# Nanobody variants against the UvrC GIY-YIG domain

The starting design was a 124-residue nanobody (VHH) directed at the GIY-YIG domain of UvrABC system protein C from Dichelobacter nodosus. All structures and shifts in binding described here were computed, and none was checked by experiment.

Target sequence: TLSGVYQMRDQNGTVLYVGKAKNLRQRLSHYFQKTGLSVKTRALMRAVYDIQTTSTPTEAEALLLENNLIKQYQPKFNI

Starting nanobody: QVQLQESGGGLVQTGGSLRLSCKASGRDFSRRPMAWSRQAPGKQREFVASIFPRQSSVYYSGSVKGRFTVSRDNAKETVYLQMNDLKPEDSAVYYCAAMPLENDDEDEDGPAYWGRGTQVTVSS

Predicted structure:
């Protein structure tokens, strides 16, 4: 079950990006593709040290947690 | 600039184990996110597992979680995939991939680096 969120962090622990866990497999596949990445995605990947996930019982909870983490950390790579 | 060479594939019976290795050459291995993917005949390449510079930061596809373990040894510049409880649907060519790390060039980073692959065949 894939409900939850993930956080991408740099080596100092700074939160660079927050996303929903259900999308992580596709995002990782995208990062390792044979074609080039966007400028913003390349910058994110140069900085990422760590990805941490947090499971939630429901997708509604994942959405709330994602929003709260984005508000709390204002990650550079979220819009 | 990063060259990848997979090894450790072979023929194994259902329920068996194999350990794949991916020897990387090039700069900055310890900073590179690494991944394993696989491709069976007639199917698209699918993501299997990744490991980030923090070695405990790993992710597995649902089909392999609990059975496969990815790890890395930065001193040997090598990524491993320990495959346990193998099933016939695990039969595929397994590829190692490395995230491109780019200097500050304006151009695209380019695609991920890929190895030539190693064949894993699981007999029923």
């Amino acid at each position: 079950t894939l409900s939850g969120v993930y956080q991408m962090r740099d080596q100092n622990g700074t939160v660079l990006y927050v996303g929903k866990a259900k999308n992580l497999r596709q995002r990782l596949s995208h990062y390792f593709q044979k074609t080039g990445l966007s400028v913003k995605t390349r910058a994110l990947m140069r900085a990422v040290y760590d990805i941490q996930t947090t499971s939630t019982p429901t997708e509604a909870e994942a959405l709330l947690l994602e929003n709260n983490l984005i508000k709390q950390y204002q990650p550079k790579f979220n819009i | 600039q990063v060259q990848l060479q997979e090894s450790g594939g072979g023929l194994v019976q259902t329920g068996g184990s194999l350990r794949l290795s991916c020897k990387a050459s090039g700069r900055d291995f310890s900073r590179r996110p690494m991944a394993w993917s696989r491709q069976a005949p007639g199917k698209q390449r699918e993501f299997v597992a990744s490991i980030f510079p923090r070695q405990s930061s790993v992710y597995y596809s649902g089909s392999v979680k609990g059975r496969f373990t990815v790890s890395r040894d930065n001193a040997k510049e090598t990524v491993y995939l320990q495959m346990n409880d193998l099933k016939p649907e695990d039969s595929a060519v397994y590829y190692c991939a490395a995230m491109p790390l780019e200097n500050d060039d304006e151009d695209e980073d380019g695609p991920a680096y890929w190895g030539r692959g190693t064949q894993v065949t699981v007999s029923s």

Numbering runs sequentially along each chain and follows no antibody scheme. The nanobody's Pro33, Ala35, Ser50, Met99 and Ala112 gathered around the target's helical Phe32. In CDR2, Phe52 lay against target Leu28, Val48 and Ile51, while Arg54 and Ser57 hydrogen-bonded to the target strand running from Tyr49 to Ile51. Two salt bridges joined Arg54 to target Asp50 and Glu102 to target Arg46. This design served as the first lead.

## 1. Positions 50 and 107

With asparagine in place of Ser50 in CDR2 and glutamate in place of Asp107 in CDR3, the modelled interface deteriorated. Position 50 still touched target Phe32, and neither acid at 107 made a lasting contact. Ala112 lost its contact with target Phe32, perhaps outweighing a new salt bridge between Glu106 and target Arg46.

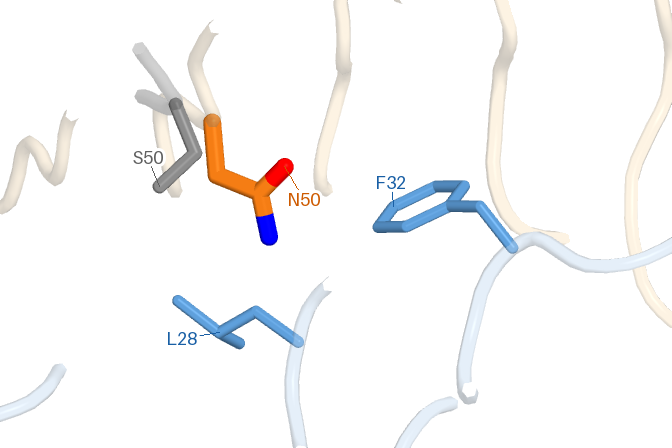
Asparagine in place of Ser50 near target Leu28 and Phe32, with the old side chain gray, the new one orange and target residues blue. These views use one predicted model apiece and draw its polar contacts as dashes; some don't hold up in repeat predictions, and the text doesn't count them.

## 2. Positions 52 and 53

Tyrosine in place of Phe52 and methionine in place of Pro53 made the nanobody far less likely to bind, by the model. No reliable binding arrangement emerged. Phe52 had occupied a hydrophobic patch and Pro53 had rested on target Tyr49, so either an added hydroxyl or a loosened CDR2 could have been responsible.

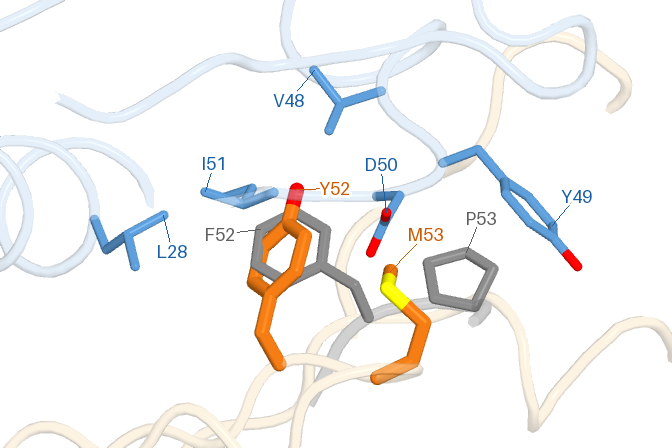
Tyrosine in place of Phe52 and methionine in place of Pro53, with target Leu28 and Val48 to Ile51.

## 3. Positions 52 and 57

Valine in place of Phe52, together with alanine in place of Ser57, was predicted to diminish binding sharply. The model could not place this variant with confidence. Valine has less reach than phenylalanine, and alanine lacks the hydroxyl that bonded to target Asp50 and the Ile51 backbone. Either loss may have mattered.

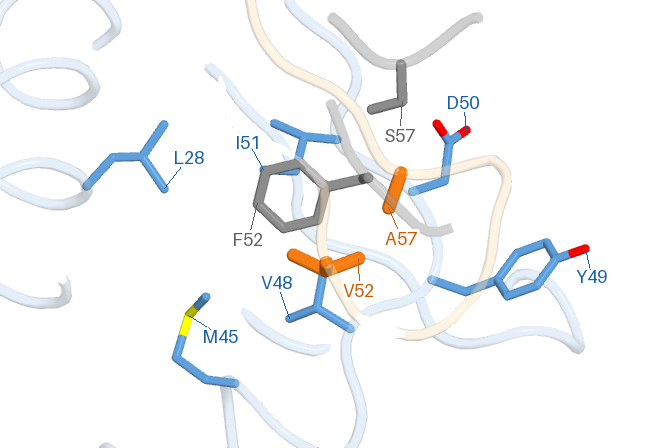
Valine in place of Phe52 and alanine in place of Ser57, with target Leu28, Met45 and Val48 to Ile51.

## 4. Positions 105 and 109

The variant with proline in place of Asp105 and glutamine in place of Asp109 was expected to be a stronger binder and became the current lead. Position 105 had no persistent contact before or after, and position 109 merely went from grazing target Arg42 to grazing Gly36. Contacts did not explain the gain, though stiffening the acidic CDR3 or reducing its internal repulsion may have helped.

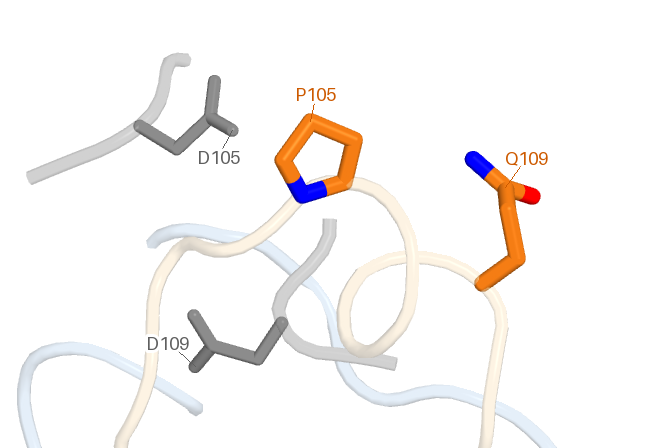
Proline in place of Asp105 and glutamine in place of Asp109, with the old binder overlaid on the new pose.

## 5. Positions 50 and 110

Glycine in place of Ser50 and tyrosine in place of Gly110 gave a weaker predicted binder. Position 50 lost its faint contacts with target Leu28 and Phe32. Gly110's backbone had bonded to target Arg42, whereas tyrosine only brushed Thr35. Arg54 and Ser57 also lost hydrogen bonds to the target strand's backbone, a plausible cost that could not be assigned to either change.

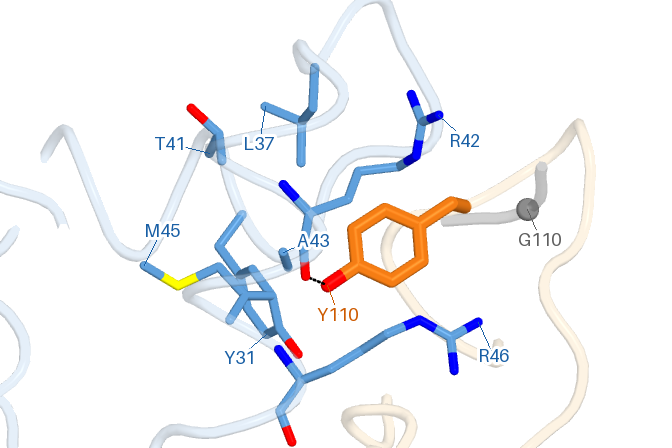
Tyrosine in place of Gly110, overlaid near target Leu37, Arg42, Met45 and Arg46.

## 6. Position 102

Proline in place of Glu102 caused the modelled interface to deteriorate severely. In the current lead, this glutamate only skimmed target Arg42 and Arg46. Proline settled against target Arg46, but Ala112 came away from target Phe32. The ring may have restricted the CDR3 backbone unfavorably, and it also removed an acid near two arginines.

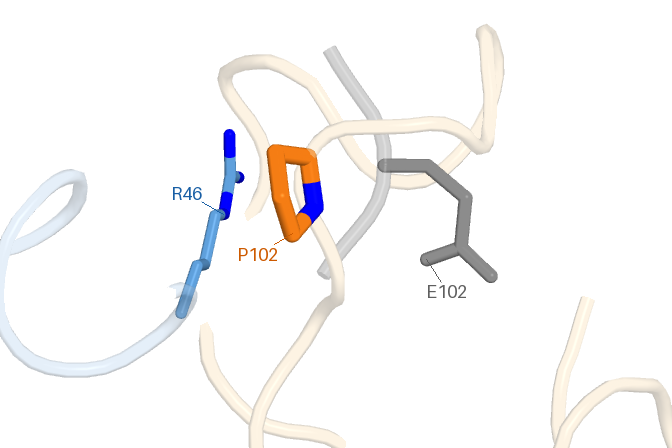
Proline in place of Glu102, overlaid beside target Arg46.

## 7. Positions 99 and 106

With valine in place of Met99 and aspartate in place of Glu106, the modelled interface improved, and both changes were carried forward. Valine gave up target Tyr31 but kept Phe32 and Met45, while position 106 stayed without steady contact. Ser50 and Ala97 now pressed against target Phe32, and Leu101 against target Met45. The compact valine may have let its neighbors approach, although it was not tried alone.

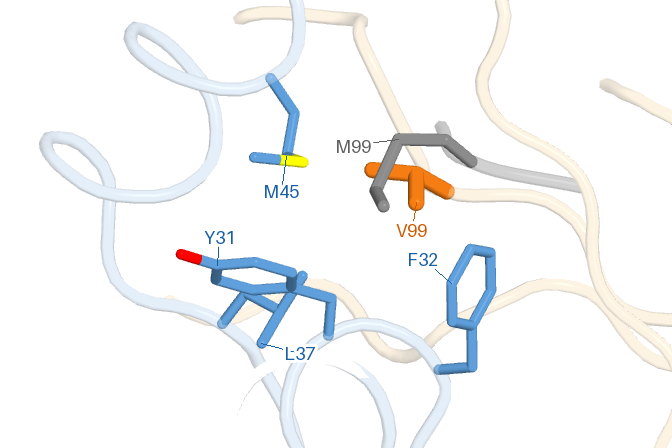
Valine in place of Met99, with target Tyr31, Phe32, Leu37 and Met45.

## 8. Position 102

On the updated lead, proline in place of Glu102 was expected to make a much weaker binder. A backbone hydrogen bond to target Arg42 gave way to packing against Arg46, and the nanobody shifted. Leu101 left target Met45 and Arg46, and Ala112 left target Phe32, suggesting a disturbance across CDR3.

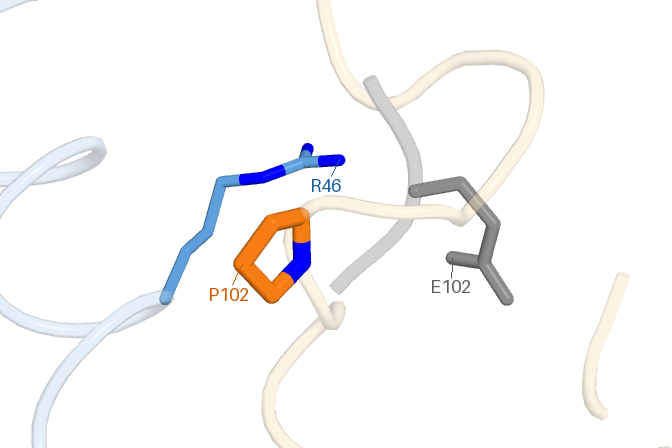
Proline in place of Glu102, with target Arg46 and the old binder superimposed.

## 9. Position 104

Glutamate in place of Asp104 in CDR3 was predicted to diminish binding greatly. Aspartate had lightly touched target Arg42, whereas glutamate's backbone bonded to Arg46. The pose moved, separating Ser50 from target Phe32 and Leu101 from target Met45. Since the charge was unchanged, the longer side chain probably favored another loop shape.

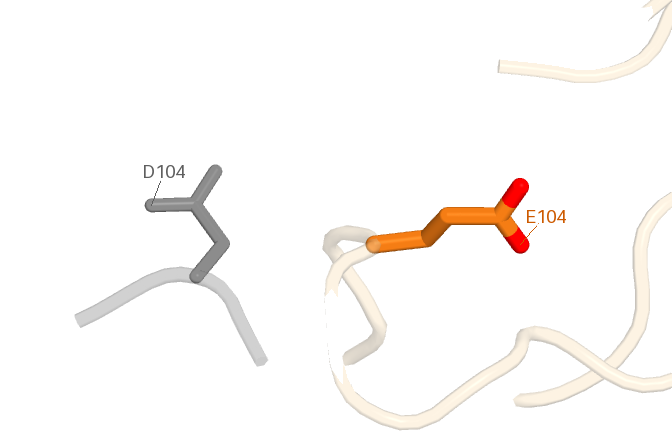
Glutamate in place of Asp104, with the old binder laid onto the new pose.

## 10. Position 112

By the model, leucine in place of Ala112 in CDR3 made binding far less likely. Both residues touched target Phe32, but only alanine formed a backbone hydrogen bond with target Gln33. Ala97 and Leu101 also lost packing contacts. Leucine was probably too bulky to let the backbones meet.

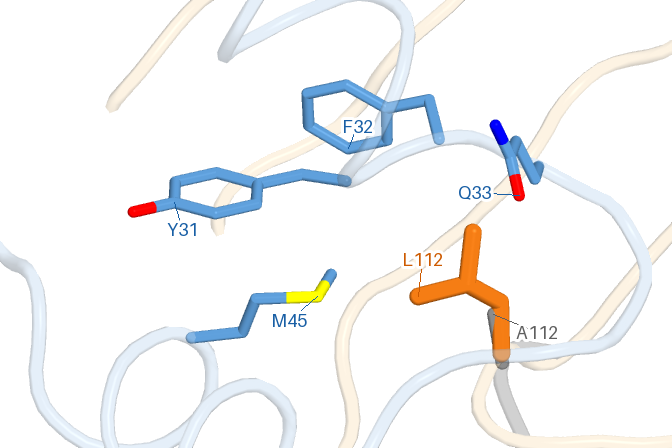
Leucine in place of Ala112, overlaid among target Tyr31, Phe32, Gln33 and Met45.

## 11. Positions 102 and 112

Combining proline in place of Glu102 with leucine in place of Ala112 gave a much poorer modelled interface. The backbone bonds to target Arg42 and Gln33 both disappeared, and the nanobody shifted. A new bond from framework Ser37 to the backbone of target Phe32 evidently did not compensate.

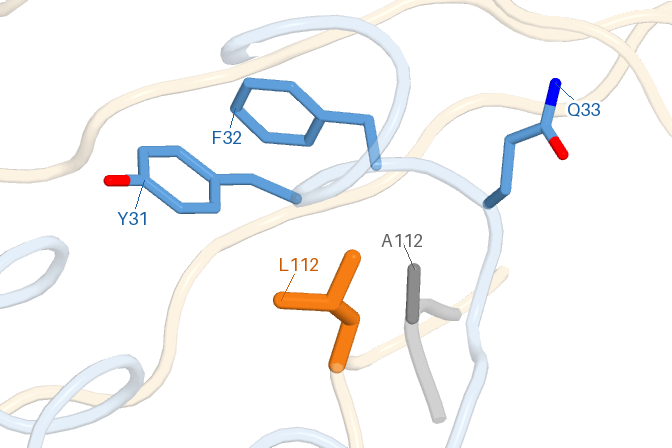
Leucine in place of Ala112, beside target Tyr31, Phe32 and Gln33.

## 12. Position 110

Asparagine in place of Gly110 left predicted binding about the same, and the current lead was kept. Glycine's backbone bond with target Leu37 was replaced by glancing contacts with target Gly36, Leu37 and Arg42. That particular bond therefore appeared dispensable.

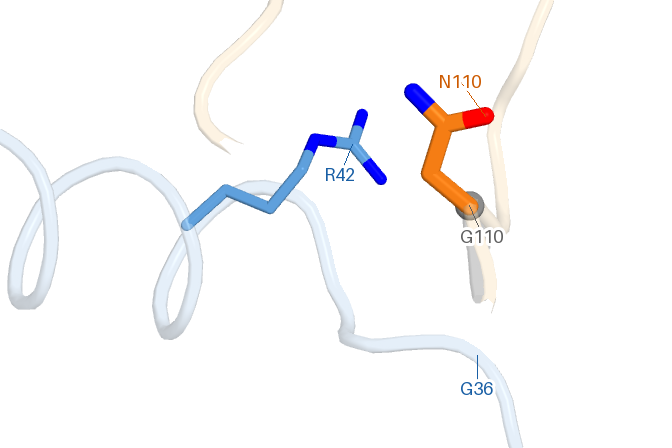
Asparagine in place of Gly110, near target Gly36 and Arg42.

## 13. Position 59

Glutamine in place of Tyr59 in CDR2 was predicted to boost binding, making this variant the current lead. Tyrosine had covered target Leu24, Arg25 and Leu28, while glutamine touched only Leu28. Across the interface, Gln109 gained a backbone bond with target Leu37. The slimmer side chain may have allowed better overall seating despite covering less surface.

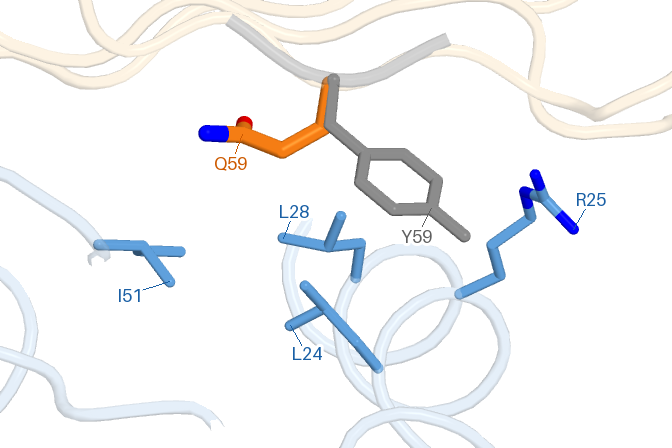
Glutamine in place of Tyr59, with target Leu24, Arg25, Leu28 and Ile51.

## 14. Position 102

With Gln59 now present, proline in place of Glu102 made the nanobody less likely to bind, by the model. Proline lay against target Arg42, Ala43 and Arg46, but backbone bonds from positions 102 and 107 to target Arg42 vanished, as did Gln109's bond with target Leu37. Again the extra packing seemed to come at the expense of loop geometry.

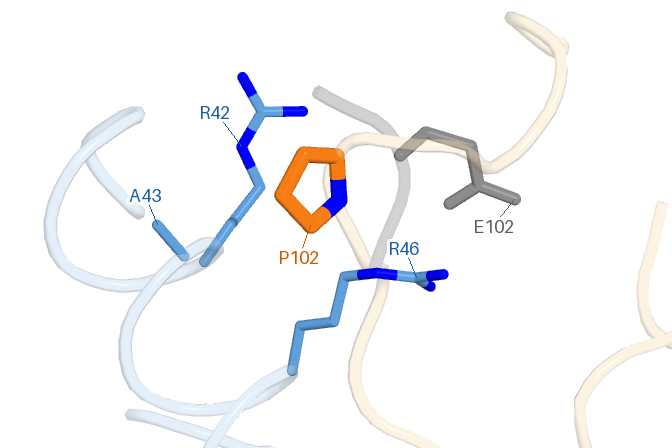
Proline in place of Glu102, against target Arg42, Ala43 and Arg46.

## 15. Position 104

Glutamate in place of Asp104 was expected to make this lead a far weaker binder. The residue's backbone bond moved from target Arg42 to Arg46, and Pro100 lost contact with target Leu37 and Arg42. Asp106 gained a salt bridge to target Arg42, apparently too little to offset the rearrangement.

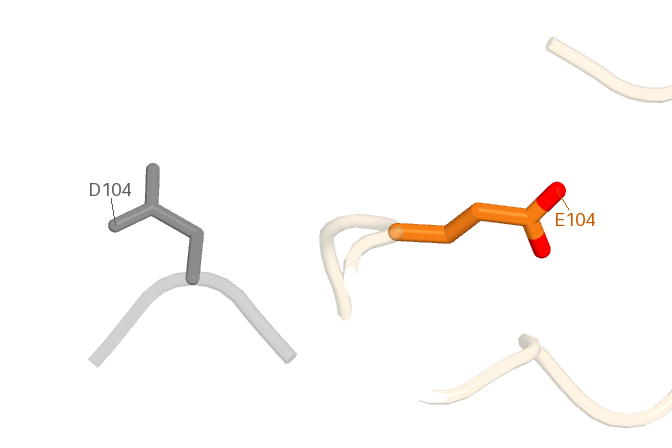
Glutamate in place of Asp104, shown with the two binders superimposed.

## 16. Position 103

The modelled interface deteriorated with histidine in place of Asn103. Asparagine had rested against target Arg46, but histidine found no stable partner. Both Pro100 and Gln109 lost their hold on target Leu37, suggesting that the larger ring unsettled this stretch of CDR3.

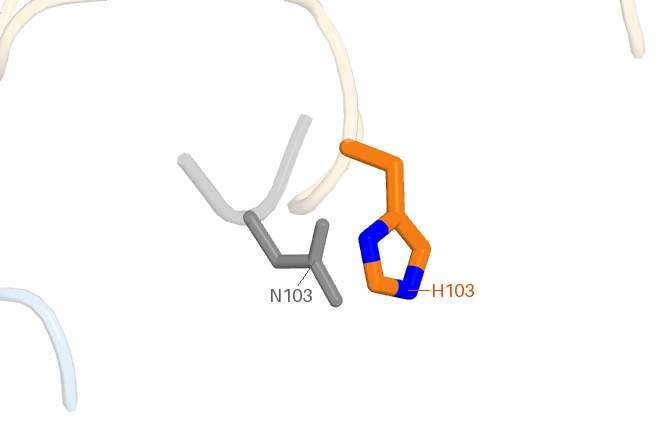
Histidine in place of Asn103, with the old binder overlaid on the new pose.

## 17. Positions 99 and 109

Isoleucine in place of Val99 and phenylalanine in place of Gln109 were predicted to diminish binding strongly. Isoleucine added contacts with target Tyr31 and Leu37, but Ser50, Pro100 and Leu101 each lost packing. Phenylalanine only grazed target Arg42, lacking glutamine's backbone bonds to it and to Leu37. Crowding at 99, the lost bonds, or both could explain the result.

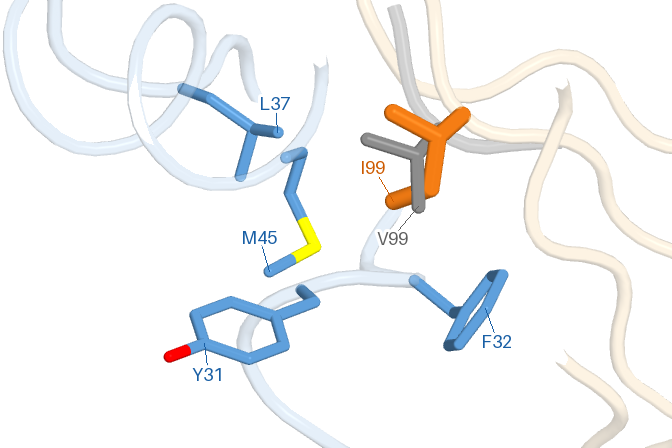
Isoleucine in place of Val99, among target Tyr31, Phe32, Leu37 and Met45.

## The final design and what the target favors

The best design was variant 13, carrying Gln59, Val99, Pro105, Asp106 and Gln109. It had a confidently modelled interface and was expected to be a much stronger binder than the starting nanobody.

Final nanobody: QVQLQESGGGLVQTGGSLRLSCKASGRDFSRRPMAWSRQAPGKQREFVASIFPRQSSVQYSGSVKGRFTVSRDNAKETVYLQMNDLKPEDSAVYYCAAVPLENDPDDEQGPAYWGRGTQVTVSS

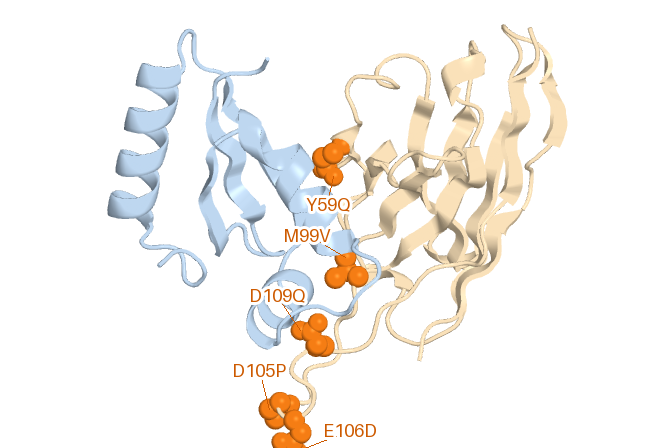
The final complex, with the target pale blue, the binder pale orange and side chains that differ from the start as orange spheres.

The predictions favored mostly compact side chains around target Phe32: the nanobody's Pro33, Ala35, Ser50, Ala97 and Val99, alongside framework Trp114. In CDR2, they favored keeping hydrophobic Phe52 against target Leu28, Val48 and Ile51, with Pro53, positively charged Arg54 and hydroxyl-bearing Ser57 along the target strand. The evidence for positions 52, 53 and 57 came only from paired changes, and Arg54 was never varied. At position 59, glutamine was preferred to tyrosine.

In CDR3, loop shape appeared to count for more than added packing. The backbones of Glu102, Asp104, Asp107 and Gln109 bonded to target Arg42, while Pro100, Leu101 and Asn103 covered target Leu37, Met45 and Arg46. The predictions argued against proline at 102, glutamate at 104, histidine at 103 and leucine at 112, each of which cost contacts well beyond its own position.